A nanobody against HypA, one step at a time

The target is hydrogenase maturation factor HypA from Clostridia. Its site combines a helix face with neighbouring strands and a short loop.

Target sequence: MHELAVTQSILKICIDEGEKYNVKRIKKLNIKVGELTDLVPSCISYYFKIVAKDTIAEEAEINIEKIKVAITCNKCGYKGELGENNYVCPKCKGNNYKIIKGREFYLDTMEVD

Starting nanobody: EVQLLESGGGEVQPGGSLRLSCAASGFSISIRGMSWYRQAPGKQREWVSTILFDGSTHYAESVKGRFTISRDNAKNTLYLQMSSLRAEDTAVYYCAKYRGFPLLLVGNEEAVDYWGQGTLVTVKP

The predicted pose of the binder on its target:
């Protein structure tokens, strides 16, 4: 149900913003999902079709981009992605780093009529 | 156009309190991700606190229990209530707006699309 709850929050944001600006129909939602959230894009899309029924967002196209994990290494100063299935700094192989991307989840933009 | 204007900085004794304000224009702060950052002389800018779309609040460990972020939607203003101030809290404090509508975004400076000019807080020795 984690995906259902966040999907309902996205819908609420869309409806509230749409009502503010007297929006007739929402055409597209651009969503960013960090790898470390463990949120599944297809589940978000599935639940959105259900919860958006009979709203201004009912026919919205859902575009979801995954954000890869990126770090700043505290030991060697490497700044960049970790690479696939890797939990150590690619440069020094240490695990003393700060995650700078990959935990976020947000509605980036919406396109309206 | 989007503008963020901080105020409320000044000099204060150790253990004292200040309230910073950030007046926003060009957008509504309701349901936006808003943050405070700070930069001490000679140091990198660091995250202080964030308020998210649902009103949930998040704090850097160094300020937890002492600082409170809040917003007043009617005045379109973000606040930082600071108490139990220490010398290490001396910094220029910046108001920040994140892009879009973050639901799970804390301290990610790369997601900031607009910054204020900053307000100086000095905690006397």
């Amino acid at each position: 149900m984690h995906e259902l709850a966040v999907t309902q929050s996205i819908l609420k944001i869309c409806i509230d913003e749409g009502e503010k600006y007297n929006v007739k129909r929402i055409k597209k939602l651009n969503i960013k999902v960090g790898e470390l959230t463990d949120l599944v894009p297809s589940c978000i899309s599935y639940y959105f079709k259900i919860v958006a029924k009979d709203t201004i967002a009912e026919e919205a196209e859902i575009n979801i981009e995954k954000i890869k994990v990126a770090i700043t290494c505290n030991k060697c100063g490497y700044k960049g992605e970790l690479g696939e299935n890797n939990y150590v700094c690619p440069k020094c192989k240490g695990n003393n780093y700060k995650i700078i991307k990959g935990r976020e989840f947000y509605l980036d933009t919406m396109e309206v009529d | 156009e989007v503008q963020l204007l901080e105020s409320g900085g000044g000099e204060v004794q150790p253990g004292g309190s200040l309230r910073l304000s950030c007046a926003a224009s060009g957008f509504s702060i309701s349901i936006r991700g808003m943050s405070w950052y700070r930069q001490a002389p000679g140091k990198q800018r660091e995250w202080v606190s964030t308020i998210l779309f649902d009103g949930s609040t998040h704090y850097a460990e160094s300020v937890k229990g002492r600082f409170t972020i809040s917003r007043d939607n009617a005045k379109n203003t973000l606040y930082l209530q600071m108490s139990s101030l220490r010398a290490e809290d001396t910094a220029v404090y910046y108001c920040a707006k994140y892009r879009g509508f973050p639901l799970l975004l804390v301290g990610n400076e790369e997601a900031v699309d607009y910054w204020g000019q900053g307000t100086l807080v000095t905690v006397k020795p």

Nothing here is measured in an experiment: structures and binding effects alike are computed. Numbering runs sequentially along each chain, without an antibody scheme, and every change is in the binder.

At the start, binder I31 in CDR1 and F53 in CDR2 rest on the target helix, while CDR3 pairs with the strand carrying target F105 and L107. Each step is compared with the reference, the best design so far.

1. Would R99E with G100T make the binder better? Result: probably not; it looks far worse. In the reference, CDR3 residue R99 lies against target Y106 and forms a salt bridge with target D108, while G100 only grazes the strand. The variant cannot be placed reliably. Glutamate may repel target D108, or the loop may need glycine's flexibility.

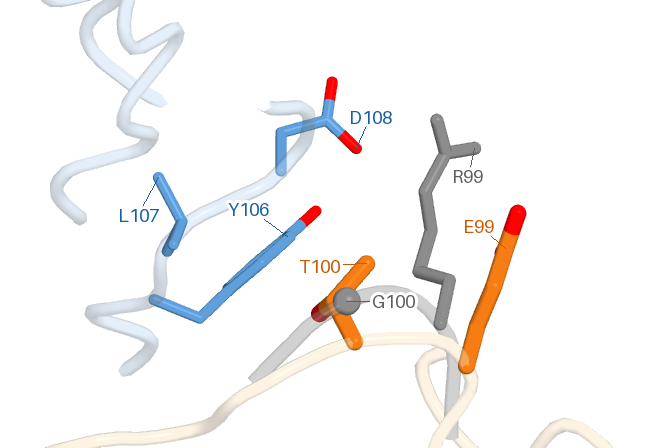
R99E and G100T near target Y106, L107 and D108, with old side chains gray, new ones orange and target residues blue. Throughout, dashed lines are the polar contacts of just the one model drawn; the text goes by what most predictions agree on, which may be fewer bonds.

2. Does the F101Y, P102Q variant bind more tightly than the reference? Result: yes, it is predicted to, and it becomes the reference. Y101 keeps the ring's contacts with target I13, E17 and L107 and adds a hydrogen bond to E17. Q102 settles against target Y106, which proline hardly reached, and binder N108 gains a hydrogen bond to the target I100 backbone. Either change could be responsible.

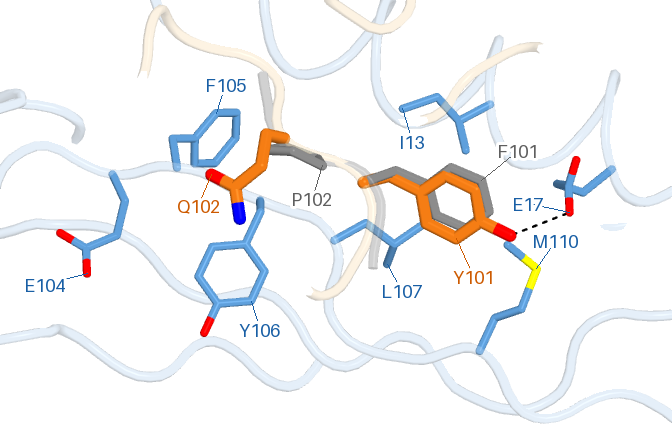
F101Y and P102Q near target I13, E17, Y106 and L107.

3. True or false: the L103I variant and the reference bind about equally? Result: false; predicted binding improves, and this is the new reference. Isoleucine keeps this CDR3 position against target S9, I10, I13 and F105, with its backbone hydrogen bond to F105, but loses target Y106. The contacts do not explain the gain.

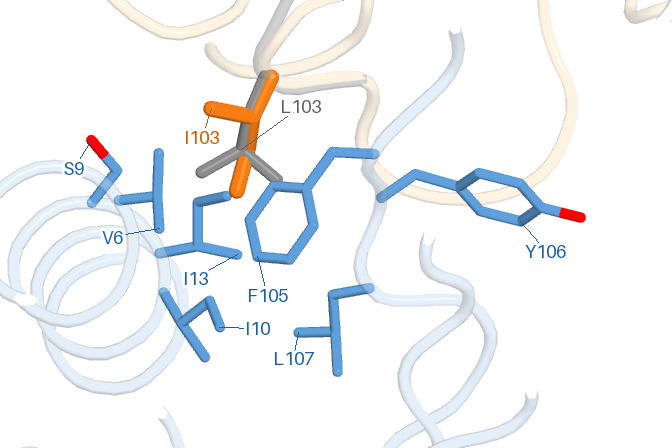
L103I among target S9, I10, I13, F105 and Y106.

4. Would R99L with G100S improve the binder? Result: probably not; it looks much worse. R99 rests on target Y106 in the reference, and the variant has no dependable pose. Leucine is uncharged, so repulsion cannot explain both this outcome and step 1. Losing arginine, glycine or both is the likelier common cause.

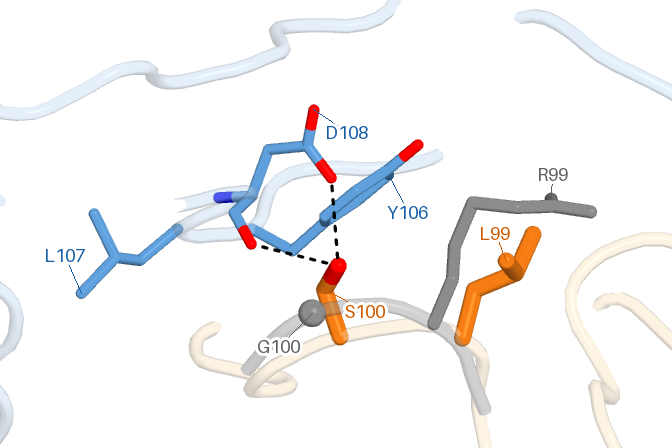
R99L and G100S beside target Y106, L107 and D108.

5. Does the S28M, F53L, Y101R, L105T variant bind more tightly? Result: no, far less tightly by prediction, and its placement is uncertain. The changes remove the serine that bonds to target K20 and two rings that cover target I13; binder L105 has no lasting contact to lose. Charged arginine plausibly suits this oily patch poorly, but its effect is not isolated.

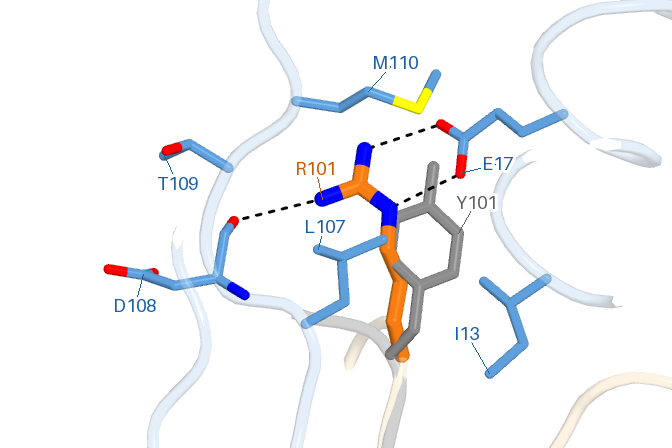
Y101R near target I13, E17 and L107.

6. True or false: S28T, Y101A, I103P and E110R together leave binding about the same? Result: false; predicted binding is far worse. No trustworthy pose emerges. Alanine removes the ring between target I13 and L107, proline lacks the backbone NH used in strand pairing, and arginine puts a positive charge where E110 paired with target K79. Any of these could hurt.

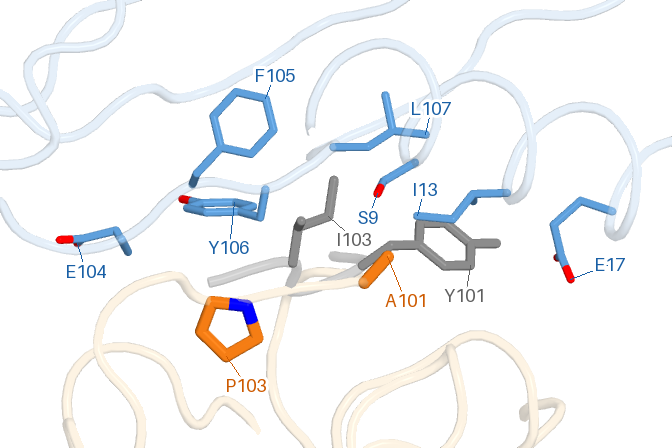
Y101A and I103P laid onto the earlier design's pose, near target I13, E17, F105 and L107.

7. Would Y101F, I103L, G107D and E110Y make a better binder? Result: probably, yes, and all are carried into the new reference. F101 gives up the hydrogen bond to target E17, while L103 regains target Y106. Farther along CDR3, D107 makes no steady contact, and Y110 stays against target I100 without the salt bridge to target K79. The combination can evidently spare those polar bonds, though no single change earns the credit.

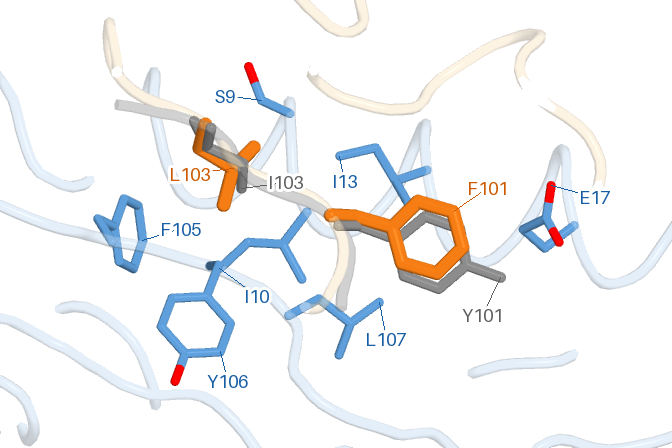
Y101F and I103L against target I13, E17, F105, Y106 and L107.

8. Does the L103P variant bind more tightly? Result: no, it is expected to bind far less tightly, and it finds no convincing pose. Leucine bridges the target helix and strand while its backbone bonds to target F105. Proline probably spoils both the packing and the strand pairing.

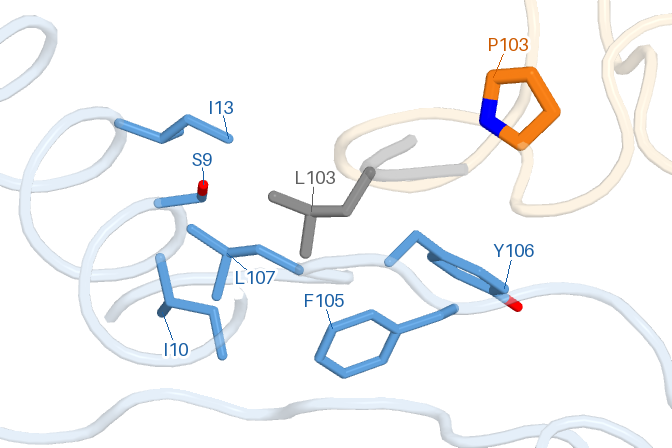
L103P laid onto the earlier design's pose, near target S9, I10, I13 and F105.

9. True or false: the F53V, Y110D variant binds about as well as the reference? Result: false; it is modelled as far worse. V53 reaches target I13 but no longer S9. Binder I31 also loses target I13, and binder L103 loses target S9 and Y106. D110 trades contact with target I100 for a salt bridge to target K79, which apparently cannot offset the thinner packing.

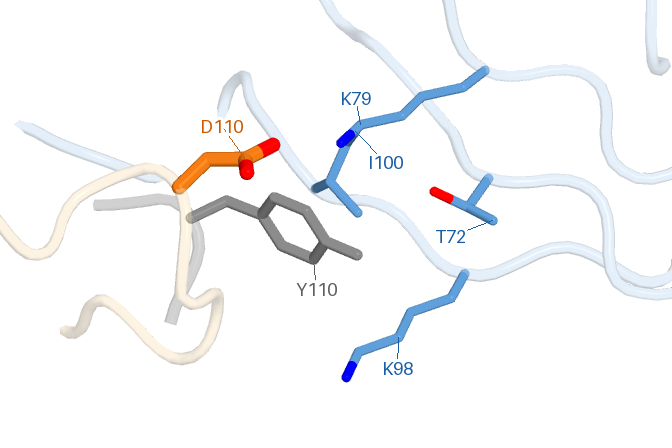
Y110D near target K79 and I100.

10. Would F53V, F101Y, L104G and Y110D help? Result: probably not; the variant looks far worse. Y101 again bonds to target E17, and D110 stays against target I100. However, V53 scarcely reaches target I13, and G104 offers target F105 a backbone hydrogen bond in place of leucine's packing. Lost nonpolar surface is a plausible cause.

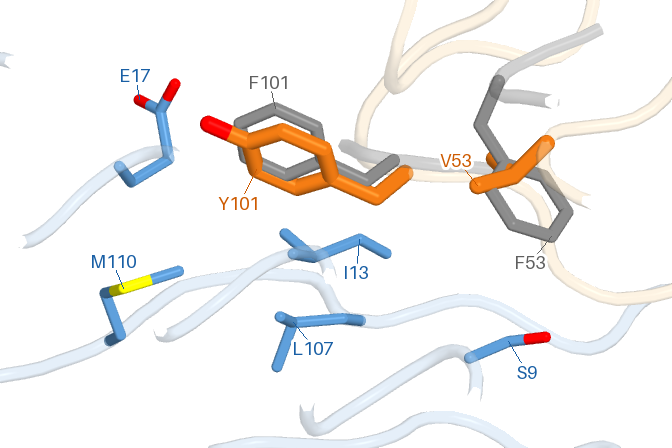
F53V and F101Y near target S9, I13, E17 and L107.

11. Does the S28M, F101T variant bind more tightly? Result: no, predicted binding is much weaker. In CDR1, M28 exchanges a hydrogen bond to target K20 for packing against target K20 and Y21. T101 keeps target I13 and the backbone bond to target L107 but no longer packs against E17 or L107. Binder I31 loses target I13, and a new salt bridge from binder R32 to target E17 does not rescue the design.

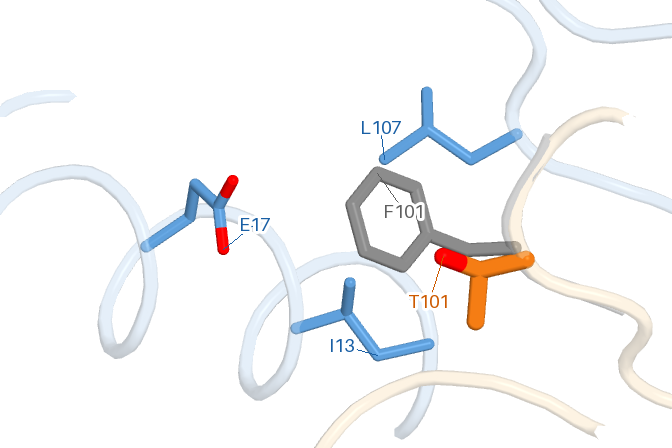
F101T beside target I13, E17 and L107.

12. True or false: S28N with F101S leaves binding about the same? Result: false; computed binding is far worse. N28 preserves the hydrogen bond to target K20, yet S101 loses the same packing as threonine did, and binder I31 again leaves target I13. Together, steps 11 and 12 point to the missing ring at binder position 101.

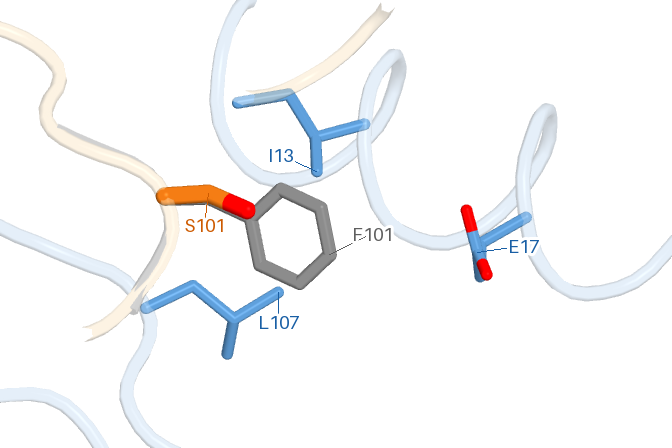
F101S beside target I13, E17 and L107.

13. Would Q102I make the binder better? Result: probably not; it looks worse. Isoleucine still lies against target Y106, but binder N108 loses its hydrogen bond to the target I100 backbone. The branched side chain may shift how the rest of CDR3 sits.

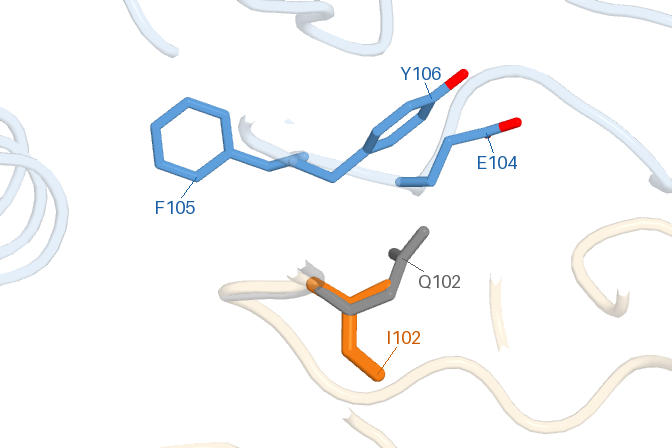
Q102I near target E104, F105 and Y106.

14. Does the S30T, F53N, L104V, N108L variant bind more tightly? Result: no, far less tightly by prediction. N53 only brushes target I13. L108 meets target R103 but has no amide to keep asparagine's bonds to the backbone of target I99 and I100. Binder position 30 has little contact either way, and V104 adds target M1 and E104, so the losses at 53 and 108 are the likelier causes.

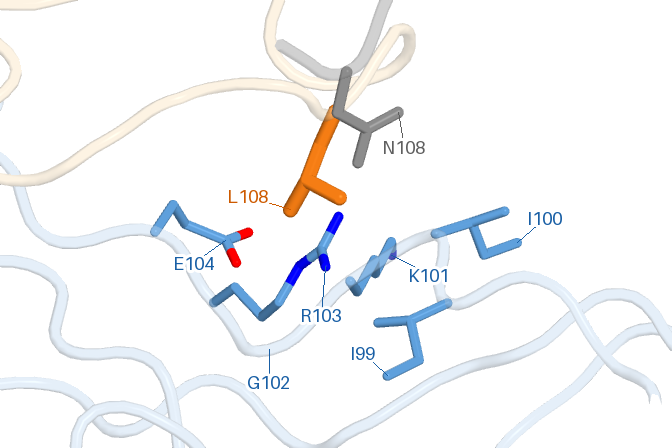
N108L near target I99, I100 and R103.

15. True or false: the L104N variant and the reference bind about equally? Result: true, as predicted, and the reference stays. Asparagine remains against target F105, adds target E104 and bonds to the backbone of target R103 and F105. Binder V106 also gains target E104, while binder Q102 trades target Y106 for a bond to the F105 backbone. The gains and losses may cancel.

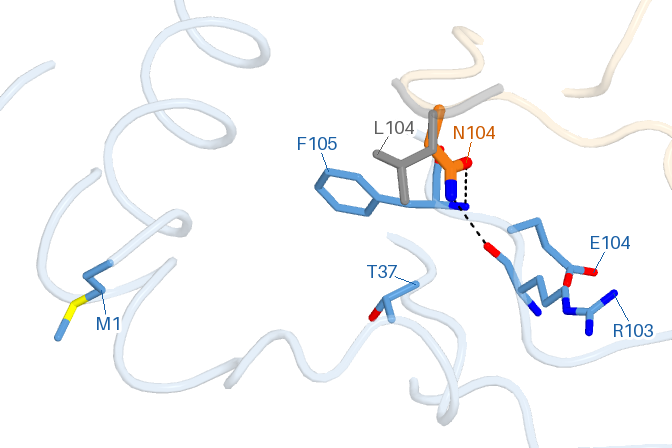
L104N near target R103, E104 and F105.

16. Would F53V with Y110F improve the binder? Result: probably not; it looks far worse. F110 rests on target I100 as tyrosine does, but V53 has no stable contact. Binder I31 loses target I13, and binder L103 loses target Y106. Since the change at 110 is so mild, the lost ring at 53 is the main suspect.

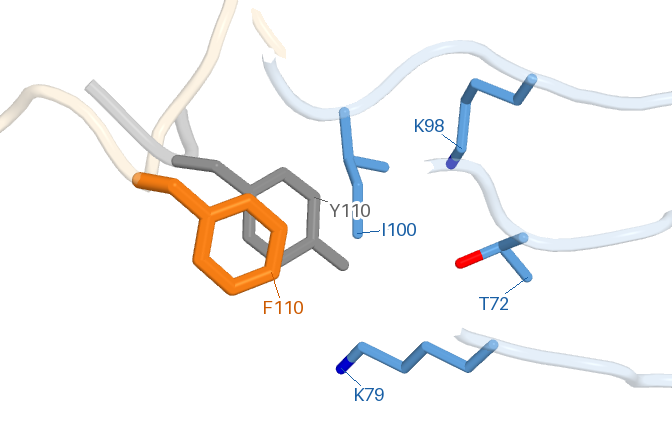
Y110F near target K79 and I100.

17. Does the I31N, F53H, Q102S, L103Y variant bind more tightly? Result: no, predicted binding is far weaker, with no reliable placement. Two residues covering target I13 become more polar, the side chain on target Y106 shrinks, and a bulky tyrosine may crowd the space between helix and strand. These effects cannot be separated.

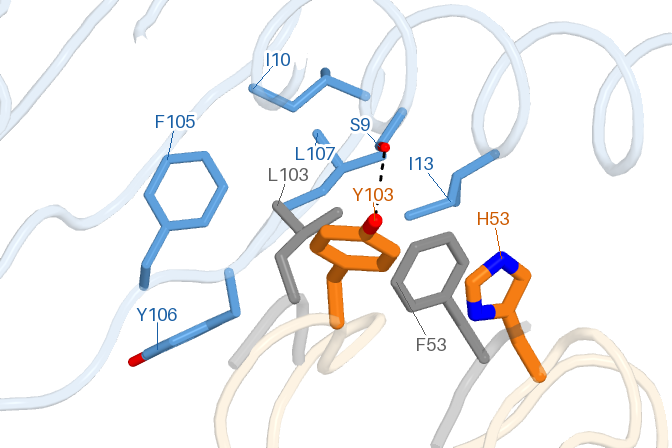
F53H and L103Y near target S9, I10, I13 and F105.

The best design is the reference from step 7. It differs from the start by P102Q, G107D and E110Y and is predicted to bind far better.

Final sequence: EVQLLESGGGEVQPGGSLRLSCAASGFSISIRGMSWYRQAPGKQREWVSTILFDGSTHYAESVKGRFTISRDNAKNTLYLQMSSLRAEDTAVYYCAKYRGFQLLLVDNEYAVDYWGQGTLVTVKP

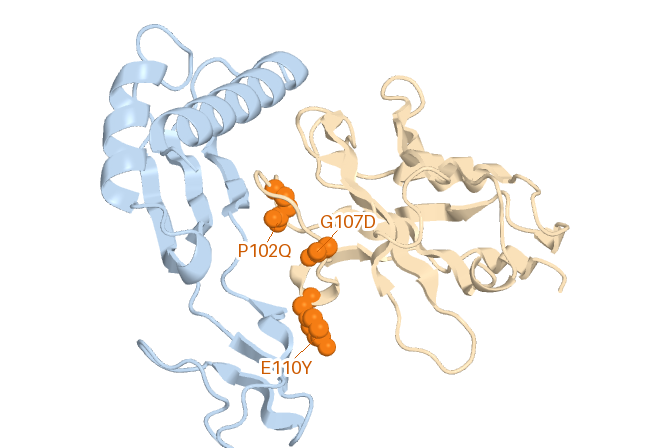
The whole final complex, with the target pale blue, the binder pale orange and side chains that differ from the start as orange spheres.

So what does this target want? The predictions favor a nonpolar cluster around target I13, built from binder I31, phenylalanine at 53, phenylalanine or tyrosine at 101, and leucine or isoleucine at 103. The backbones of binder 101 and 103 pair with target L107 and F105.

Around that core, they favor keeping binder R99 and G100 together, glutamine over isoleucine at 102, and N108 bonded to the target backbone. Binder 104 accepts leucine or asparagine. Tyrosine at 110 fits against target I100, though its benefit, like that of binder D107, is never isolated.

They disfavor proline at binder 103, and every variant with a smaller or more polar residue at 53, or no ring at 101, fares far worse. Where that packing is lost, added salt bridges and hydrogen bonds do not restore predicted binding.